Designing a minibinder against a Bacillus MobA-like protein

A phenylalanine sits in a loop just past the end of a beta strand in the target, a MobA-like NTP transferase domain-containing protein from an unclassified Bacillus. The starting design, a 67-residue minibinder, pairs its first strand with that target strand and touches the ring from both its strand and its helix.

Target sequence: MNAIEQVKSRVWGIILAAGSSKRMGSPKLLLPYQNKPILWHVLNNSRKSALMGRTIVVNPYIPGLMEAASLPDIETVILNFNTFEGLSSSIKAGLSTVPKEAEGALFLLADQPLLTCCDINRVIGRFYRDKTRPLIVQASYHNQKGHPVLFHRSLFLEFNSLTGERGGKVILQNNKNQVVFADMGKSIEPDIDTVSDYENLNIYDRDDERFICVCKRYPYL

Starting binder sequence: MSDDDDDERVYIIIRPIRDGGKRKYYIYLIIVRKSSGRRRSHRIYADEDNLELAILLLLALLRRRRR

Predicted complex (target, then binder):
Amino acid sequence: MNAIEQVKSRVWGIILAAGSSKRMGSPKLLLPYQNKPILWHVLNNSRKSALMGRTIVVNPYIPGLMEAASLPDIETVILNFNTFEGLSSSIKAGLSTVPKEAEGALFLLADQPLLTCCDINRVIGRFYRDKTRPLIVQASYHNQKGHPVLFHRSLFLEFNSLTGERGGKVILQNNKNQVVFADMGKSIEPDIDTVSDYENLNIYDRDDERFICVCKRYPYL
Amino acid sequence: MSDDDDDERVYIIIRPIRDGGKRKYYIYLIIVRKSSGRRRSHRIYADEDNLELAILLLLALLRRRRR
Repeated sequence: MNAIEQVKSRVWGIILAAGSSKRMGSPKLLLPYQNKPILWHVLNNSRKSALMGRTIVVNPYIPGLMEAASLPDIETVILNFNTFEGLSSSIKAGLSTVPKEAEGALFLLADQPLLTCCDINRVIGRFYRDKTRPLIVQASYHNQKGHPVLFHRSLFLEFNSLTGERGGKVILQNNKNQVVFADMGKSIEPDIDTVSDYENLNIYDRDDERFICVCKRYPYL
Repeated sequence: MSDDDDDERVYIIIRPIRDGGKRKYYIYLIIVRKSSGRRRSHRIYADEDNLELAILLLLALLRRRRR
């Protein structure tokens, strides 16, 4: 038995699933896509990546979400009962679970089911490309900035000053001269905020070669 | 009156135990006092059949302490 596929980075993933739903009538992350909840695809794709481990931050007041997030493959599920304090509380909750051994935290949006393990690995690979770890690696989609975003551990204390609905954009702005970009080689996928966004998602065939991720090895080595 | 736990933050952490066997979980109730940052935790164990019940029991423990 070989163990070649067991090489992992020292980057911890944080999946933010605690935000307010903008969907009328049902939680958007539980809407079906290709016979699985939208959230399932994010969990499944990130599982295949070179992430050391993952935390998902869940709003426990959303029915069914905790159960959908508590898959056997996830390393940590944190239920944030303080979601009324805004996005900043969910980010801080997620960061509090990152193990000491991790060199950084990579943020994933729970409503991006088309983001592949290869996409995640491109961001991780950029983090390790040079001898010195960059402070921030951000995904770039034909010069449009997006997720994932990876923050070096040395920035974690800076997040402690966030309040309300302030998020990672504040940290990005404060450190804009220290951001390096991972070229994703494709156009950005829109967030799922409306019924129309969800309907547009369903035109993608998961069997299409453009969306199939075959990550046989961690590519940063 | 709305004076319950305004001075505390509450988290529940679920950590699945990975192996070739049955699905099992450690579940932690974490309580942090806002004013001091002092942390208390309670840990329980659950298998896949009891995960939701375990969460409810931890929440019930929290509610009993708030009076």

All structures and binding outcomes here are computed predictions, and none has been checked by experiment. Each trial mutates the running best and is compared with it. Residues belong to the binder unless marked as the target's.

Trial 1. Q: Is predicted binding impaired by arginine in place of Pro16? A: Not at all; it is greatly enhanced. Proline, in the first strand, rests against target Ile74. Arginine instead makes a salt bridge and a backbone hydrogen bond with target Glu75, and also bonds to the backbone of target Pro72. Proline has neither a charge nor a backbone NH, so supplying both probably secures this end of the strand. This variant becomes the running best.

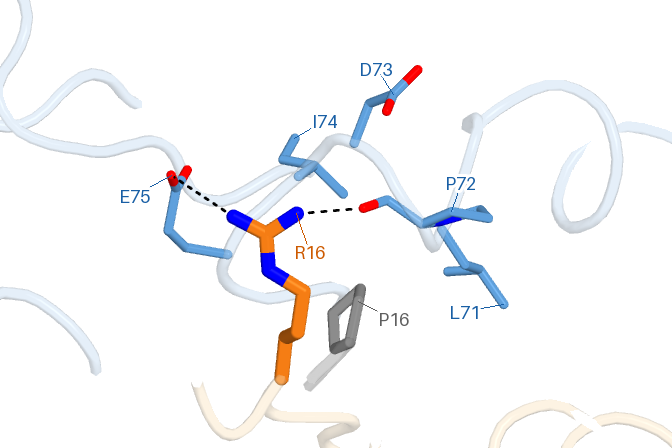
Arginine (orange) in place of Pro16 (gray), with target residues Leu71 to Glu75 in blue. The close-ups each come from a single predicted structure, whose polar contacts are dashed; the description keeps to bonds found in a majority of the models.

Trial 2. Q: Which direction does predicted binding move with valine in place of Ile13? A: Nowhere; it stays flat. The shorter strand residue keeps target Ile78 but loses target Thr97, a contact that appears dispensable. Ile13 stays.

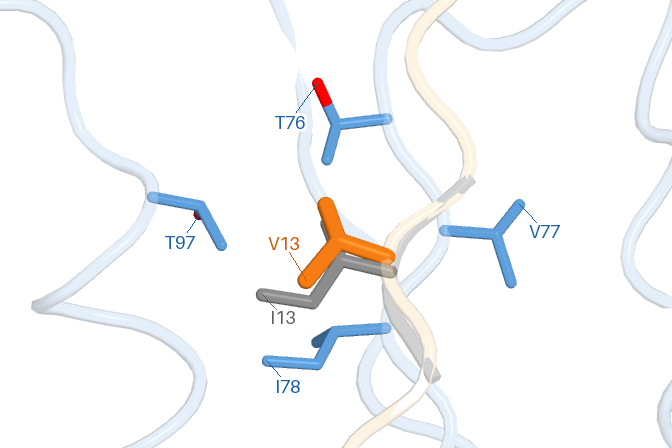
Valine in place of Ile13, near target Ile78 and Thr97.

Trial 3. Q: With arginine in place of Tyr25, asparagine in place of Lys34 and tyrosine in place of Leu62, is binding tightened or loosened? A: Greatly loosened, by the look of the prediction, which yields no reliable complex. In the running best, Tyr25 grazes target Leu71 and Pro72, Lys34 forms a salt bridge with target Glu85, and Leu62 meets target Phe81. Disturbing any of these could matter, and the set is dropped.

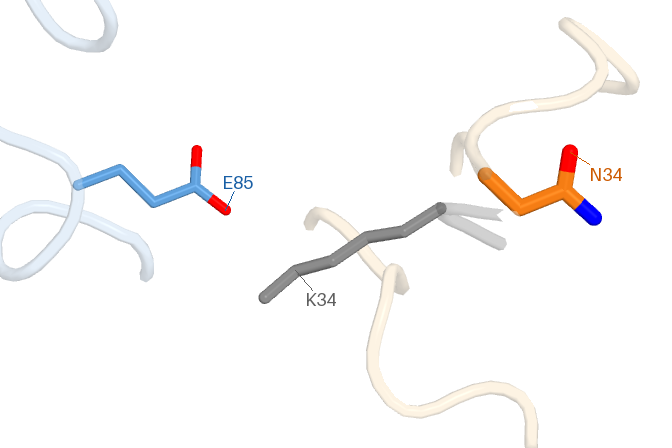
Asparagine in place of Lys34, with target Glu85.

Trial 4. Q: Is the variant with asparagine in place of Tyr11, proline in place of Ile12 and leucine in place of Ile55 a poorer binder than the running best? A: Yes, it is predicted to be far poorer, with no dependable placement on the target. Beforehand, Tyr11 touches target Asn80 and Ala93, Ile12 pairs with the backbone of target Leu79, and Ile55 meets target Met66. Proline plausibly breaks the strand pairing, though it is not tested alone.

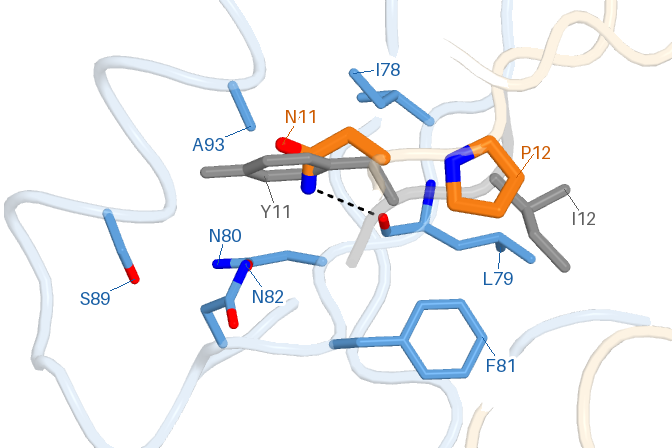
Asparagine in place of Tyr11 and proline in place of Ile12, beside target Ile78 to Asn82 and Ala93.

Trial 5. Q: Would histidine in place of Arg15 help or hurt the modelled interaction? A: Neither, really. This strand arginine only brushes target Glu75 and Thr76. Histidine hydrogen-bonds to that threonine, while Leu62 loses touch with target Phe81. Arg15 is retained.

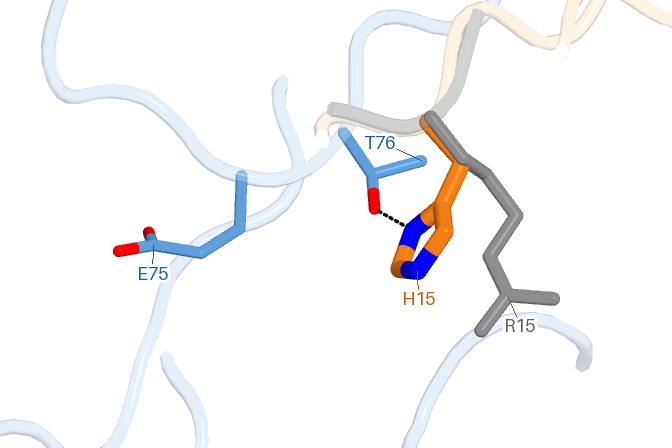
Histidine in place of Arg15, near target Glu75 and Thr76.

Trial 6. Q: In your view, do methionine in place of Leu59 and valine in place of Leu62 push predicted affinity up or down? A: Up. Both helix leucines lie against target Phe81. Valine keeps that contact, while the flexible methionine settles on target Leu79. Spreading the packing across the hydrophobic patch may explain the gain, but neither mutation can claim it alone. Both are carried forward.

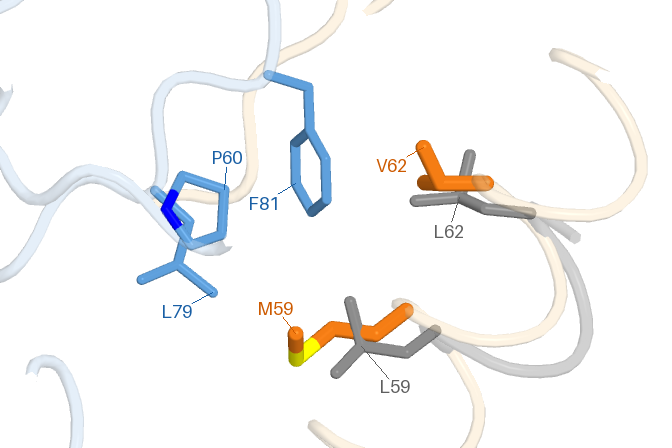
Methionine in place of Leu59 and valine in place of Leu62, with target Pro60, Leu79 and Phe81.

Trial 7. Q: Is predicted binding impaired by arginine in place of Ile13, tryptophan in place of Arg16 and phenylalanine in place of Met59? A: Yes, severely. Position 13 trades target Ile78 for target Thr76. Tryptophan bonds to the backbone of target Ile74 but gives up target Pro72 and Glu75. Phe59 adds contacts with target Pro60 and Phe81, yet the losses along the strand probably outweigh them. None is kept.

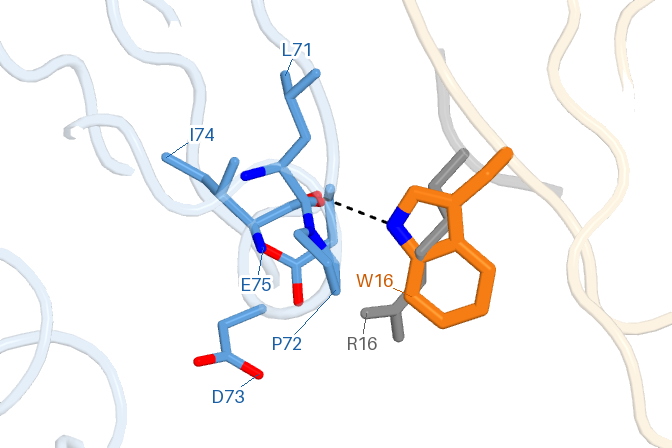
Tryptophan in place of Arg16, beside target Leu71 to Glu75.

Trial 8. Q: Which direction does computed binding move with valine in place of Ile12, methionine in place of Ile55 and aspartate in place of Arg66? A: Downward. Val12 preserves the contacts with target Leu79 and Phe81. In the helix, however, position 55 leaves target Met66, Met59 leaves target Leu79, and position 66 loses its faint contacts around target Phe81. Weaker helix packing is a possible cause, and the running best stands.

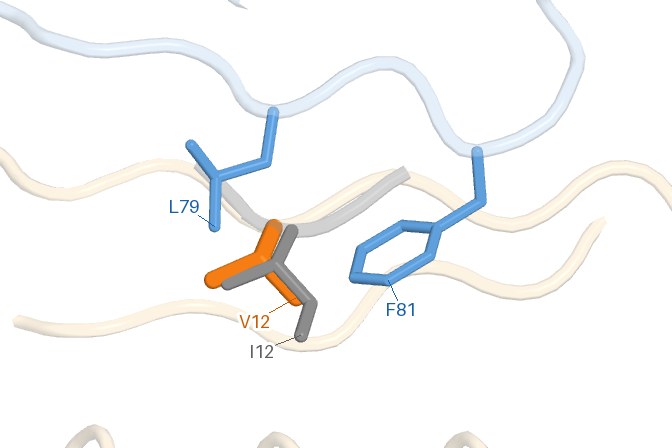
Valine in place of Ile12, with target Leu79 and Phe81.

Trial 9. Q: With phenylalanine in place of Ile12, methionine in place of Leu51 and tyrosine in place of Arg66, is binding tightened or loosened? A: Much loosened, according to the prediction, and no credible bound arrangement emerges. Ile12 ordinarily fits against target Leu79 and Phe81, where a ring may be too bulky. The changes to Leu51, which touches target Leu71, and to the peripheral Arg66 could also contribute. All are discarded.

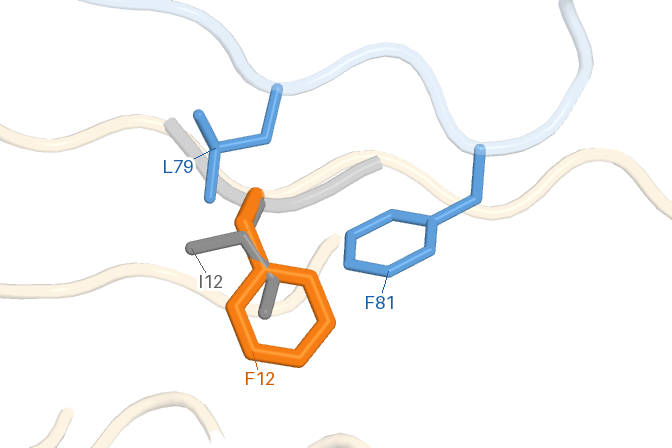
Phenylalanine in place of Ile12, with target Leu79 and Phe81.

Trial 10. Q: Is the variant with phenylalanine in place of Tyr11, glutamate in place of Lys34 and serine in place of Ile55 a poorer binder than the running best? A: Yes, a poorer one in the model. Phe11 keeps the tyrosine's contacts, but the loop's salt bridge with target Glu85 gives way to neighbouring negative charges. Ser55 still touches target Met66, with less nonpolar surface to offer. Repulsion and thinner packing are both plausible causes, and the set is rejected.

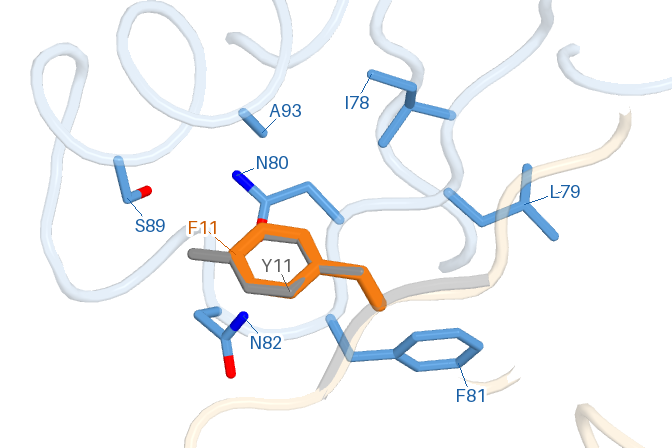
Phenylalanine in place of Tyr11, near target Asn80 and Ala93.

Trial 11. Q: Would leucine in place of Arg9 and asparagine in place of Ile12 help or hurt the predicted interaction? A: Hurt, badly enough that the binder cannot be placed with confidence. Leucine cannot reproduce Arg9's salt bridge with target Glu85, and a polar asparagine probably suits target Leu79 and Phe81 less well than isoleucine does. Neither is adopted.

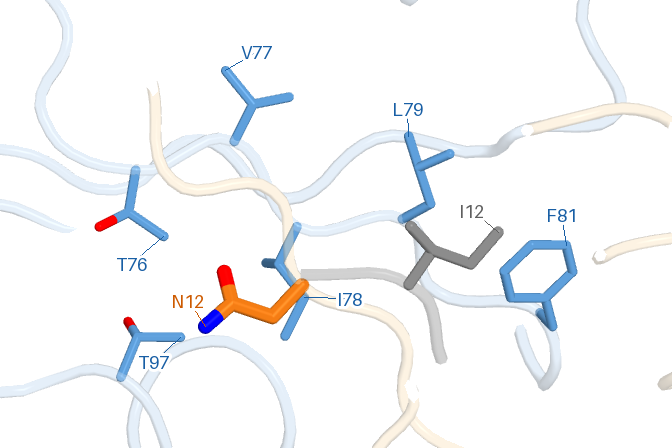
Asparagine in place of Ile12, near target Ile78, Leu79 and Phe81.

Trial 12. Q: Would you expect valine in place of Ile13 and isoleucine in place of Ser41 to push affinity up or down? A: Neither direction, the prediction suggests. Valine again keeps target Ile78 and loses target Thr97, while position 41, in the third strand, has no lasting target contact in either form. The running best is unchanged.

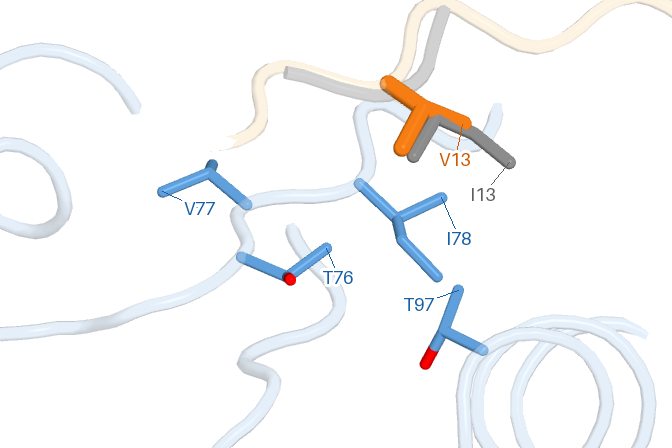
Valine in place of Ile13, beside target Thr76 to Ile78 and Thr97.

Trial 13. Q: Is predicted binding impaired by phenylalanine in place of Tyr11 alone? A: No, it is preserved. Either ring lies against target Asn80 and Ala93, so the hydroxyl seems unnecessary. This points to the other mutations as the source of the decline in trial 10. Tyr11 stays.

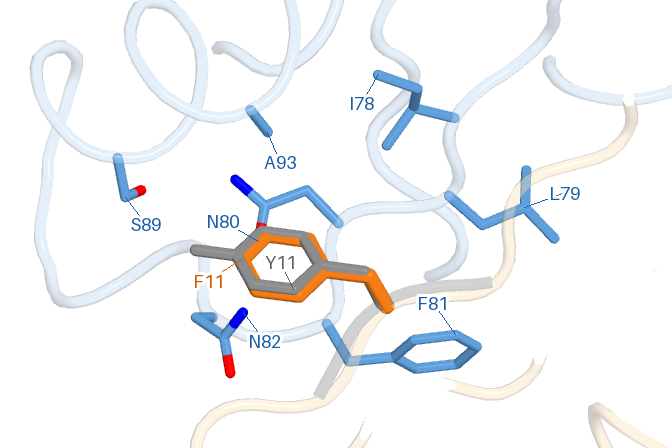
Phenylalanine in place of Tyr11, with target Ile78, Asn80 and Ala93.

Trial 14. Q: Which direction does modelled binding move with lysine in place of Arg9? A: It stays level. Lysine still touches target Asn82 but loses the salt bridge with target Glu85. That bridge appears optional, making Asn12 the likelier culprit in trial 11. Arg9 remains.

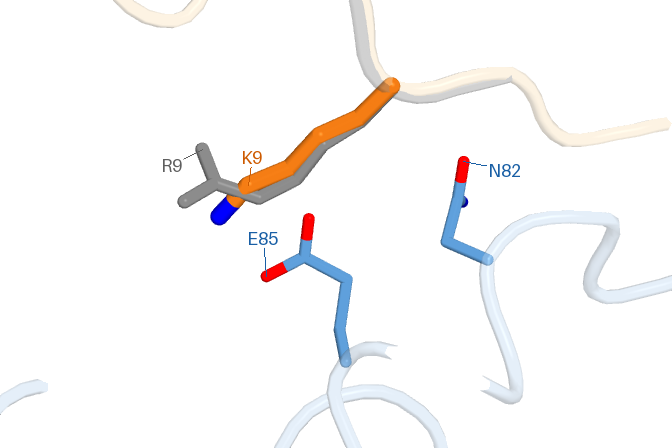
Lysine in place of Arg9, with target Asn82 and Glu85.

Trial 15. Q: With phenylalanine in place of Val10 and isoleucine in place of Arg23, is predicted binding tightened or loosened? A: Seemingly neither. Position 10 hydrogen-bonds to target Phe81 and Asn82 through its backbone, and the larger residue keeps those bonds and the packing. Position 23, in a loop, loses its hold on target Pro72 at no evident cost. Neither mutation is kept.

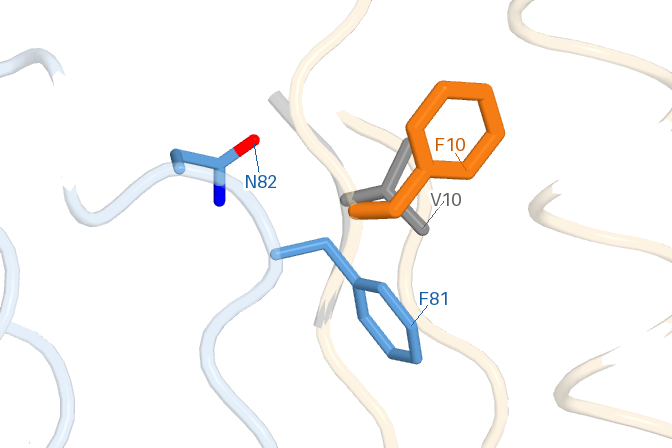
Phenylalanine in place of Val10, with target Phe81 and Asn82.

Trial 16. Q: Is the variant with methionine in place of Glu8, arginine in place of Ile13 and glutamate in place of Arg23 a poorer binder than the running best? A: Yes, far poorer as computed. Position 8 only skims target Asn82 either way. Arg13 keeps target Ile78 and Thr97 and adds target Thr76, but brings a charge to a largely nonpolar spot. Glu23 loses target Pro72, as Ile23 does harmlessly, so any harm there may come from its charge near the acidic target Asp73 and Glu75. The contacts alone do not explain the drop, and the set is discarded.

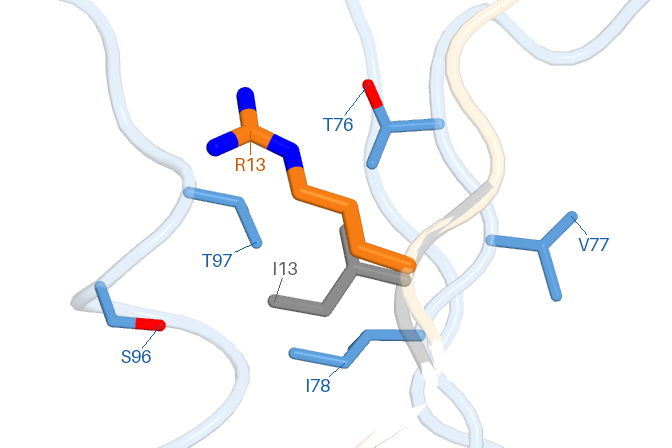
Arginine in place of Ile13, near target Thr76, Ile78 and Thr97.

Trial 17. Q: Would valine in place of Ile13, phenylalanine in place of Glu52 and tyrosine in place of Leu56 help or hurt the predicted interaction? A: Help. Glu52 sits near the like-charged target Glu67, whereas Phe52 lies against target Met66, Glu67 and Ser70. Leu56 has no stable target contact, but Tyr56 reaches target Met66 and hydrogen-bonds to target Glu67. Since Val13 alone is neutral in trial 2, the two helix mutations probably supply the gain, in unknown shares. All three enter the running best.

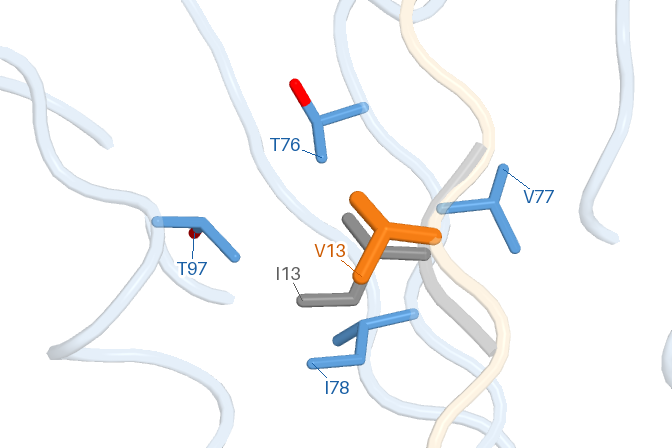
Valine in place of Ile13, with target Ile78 and Thr97.

Trial 18. Q: What is your opinion: do phenylalanine in place of Tyr11, alanine in place of Lys24 and alanine in place of Leu57 push computed affinity up or down? A: Neither direction, it seems. Phe11 keeps target Asn80 and Ala93 but loses target Ile78, and Arg66 loses a hydrogen bond to the backbone of target Phe81. Positions 24 and 57 make no steady contact with the target before or after. The running best stands.

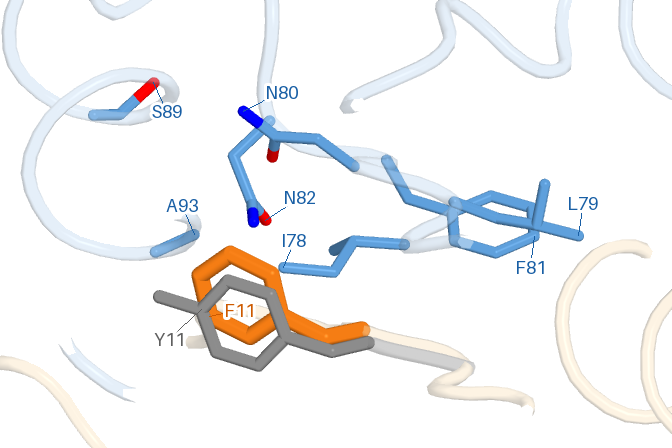
Phenylalanine in place of Tyr11, beside target Ile78, Asn80 and Ala93.

The overall best is the design from trial 17, predicted to bind far better than the start and with a confidently modelled interface. It carries Val13, Arg16, Phe52, Tyr56, Met59 and Val62.

Final binder sequence: MSDDDDDERVYIVIRRIRDGGKRKYYIYLIIVRKSSGRRRSHRIYADEDNLFLAIYLLMALVRRRRR

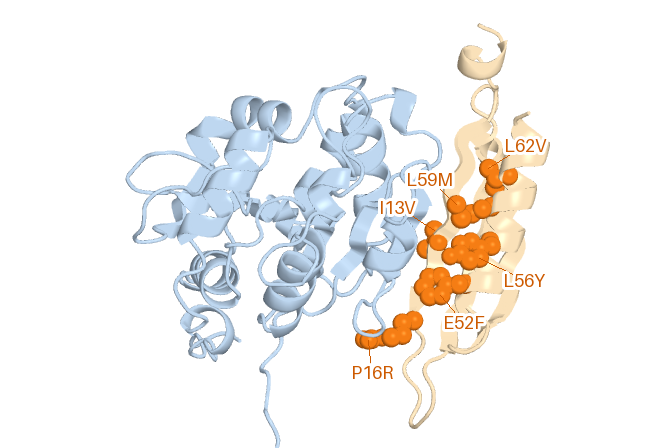
The whole final complex, with the target in pale blue, the binder in pale orange and side chains that differ from the start as orange spheres.

The predictions favor a binder whose positions 10, 12, 14 and 16 pair backbone to backbone with target Phe81, Leu79, Val77 and Glu75. Along this strand they favor isoleucine at 12, isoleucine or valine at 13, and arginine at 16 facing target Glu75. Tyrosine and phenylalanine serve about equally at 11, and positions 9, 10 and 15 tolerate the conservative or ring-bearing replacements of trials 14, 15 and 5.

On the helix, the predictions favor aromatic residues at 52 and 56 with isoleucine at 55 around target Met66, and methionine at 59 with valine at 62 over target Leu79 and Phe81. Lysine at 34 complements target Glu85. They disfavor proline at 16. On the less direct evidence of combined mutations, they also disfavor proline, asparagine or a bulky ring at 12, arginine at 13, and acidic side chains near target Glu67 or Glu85.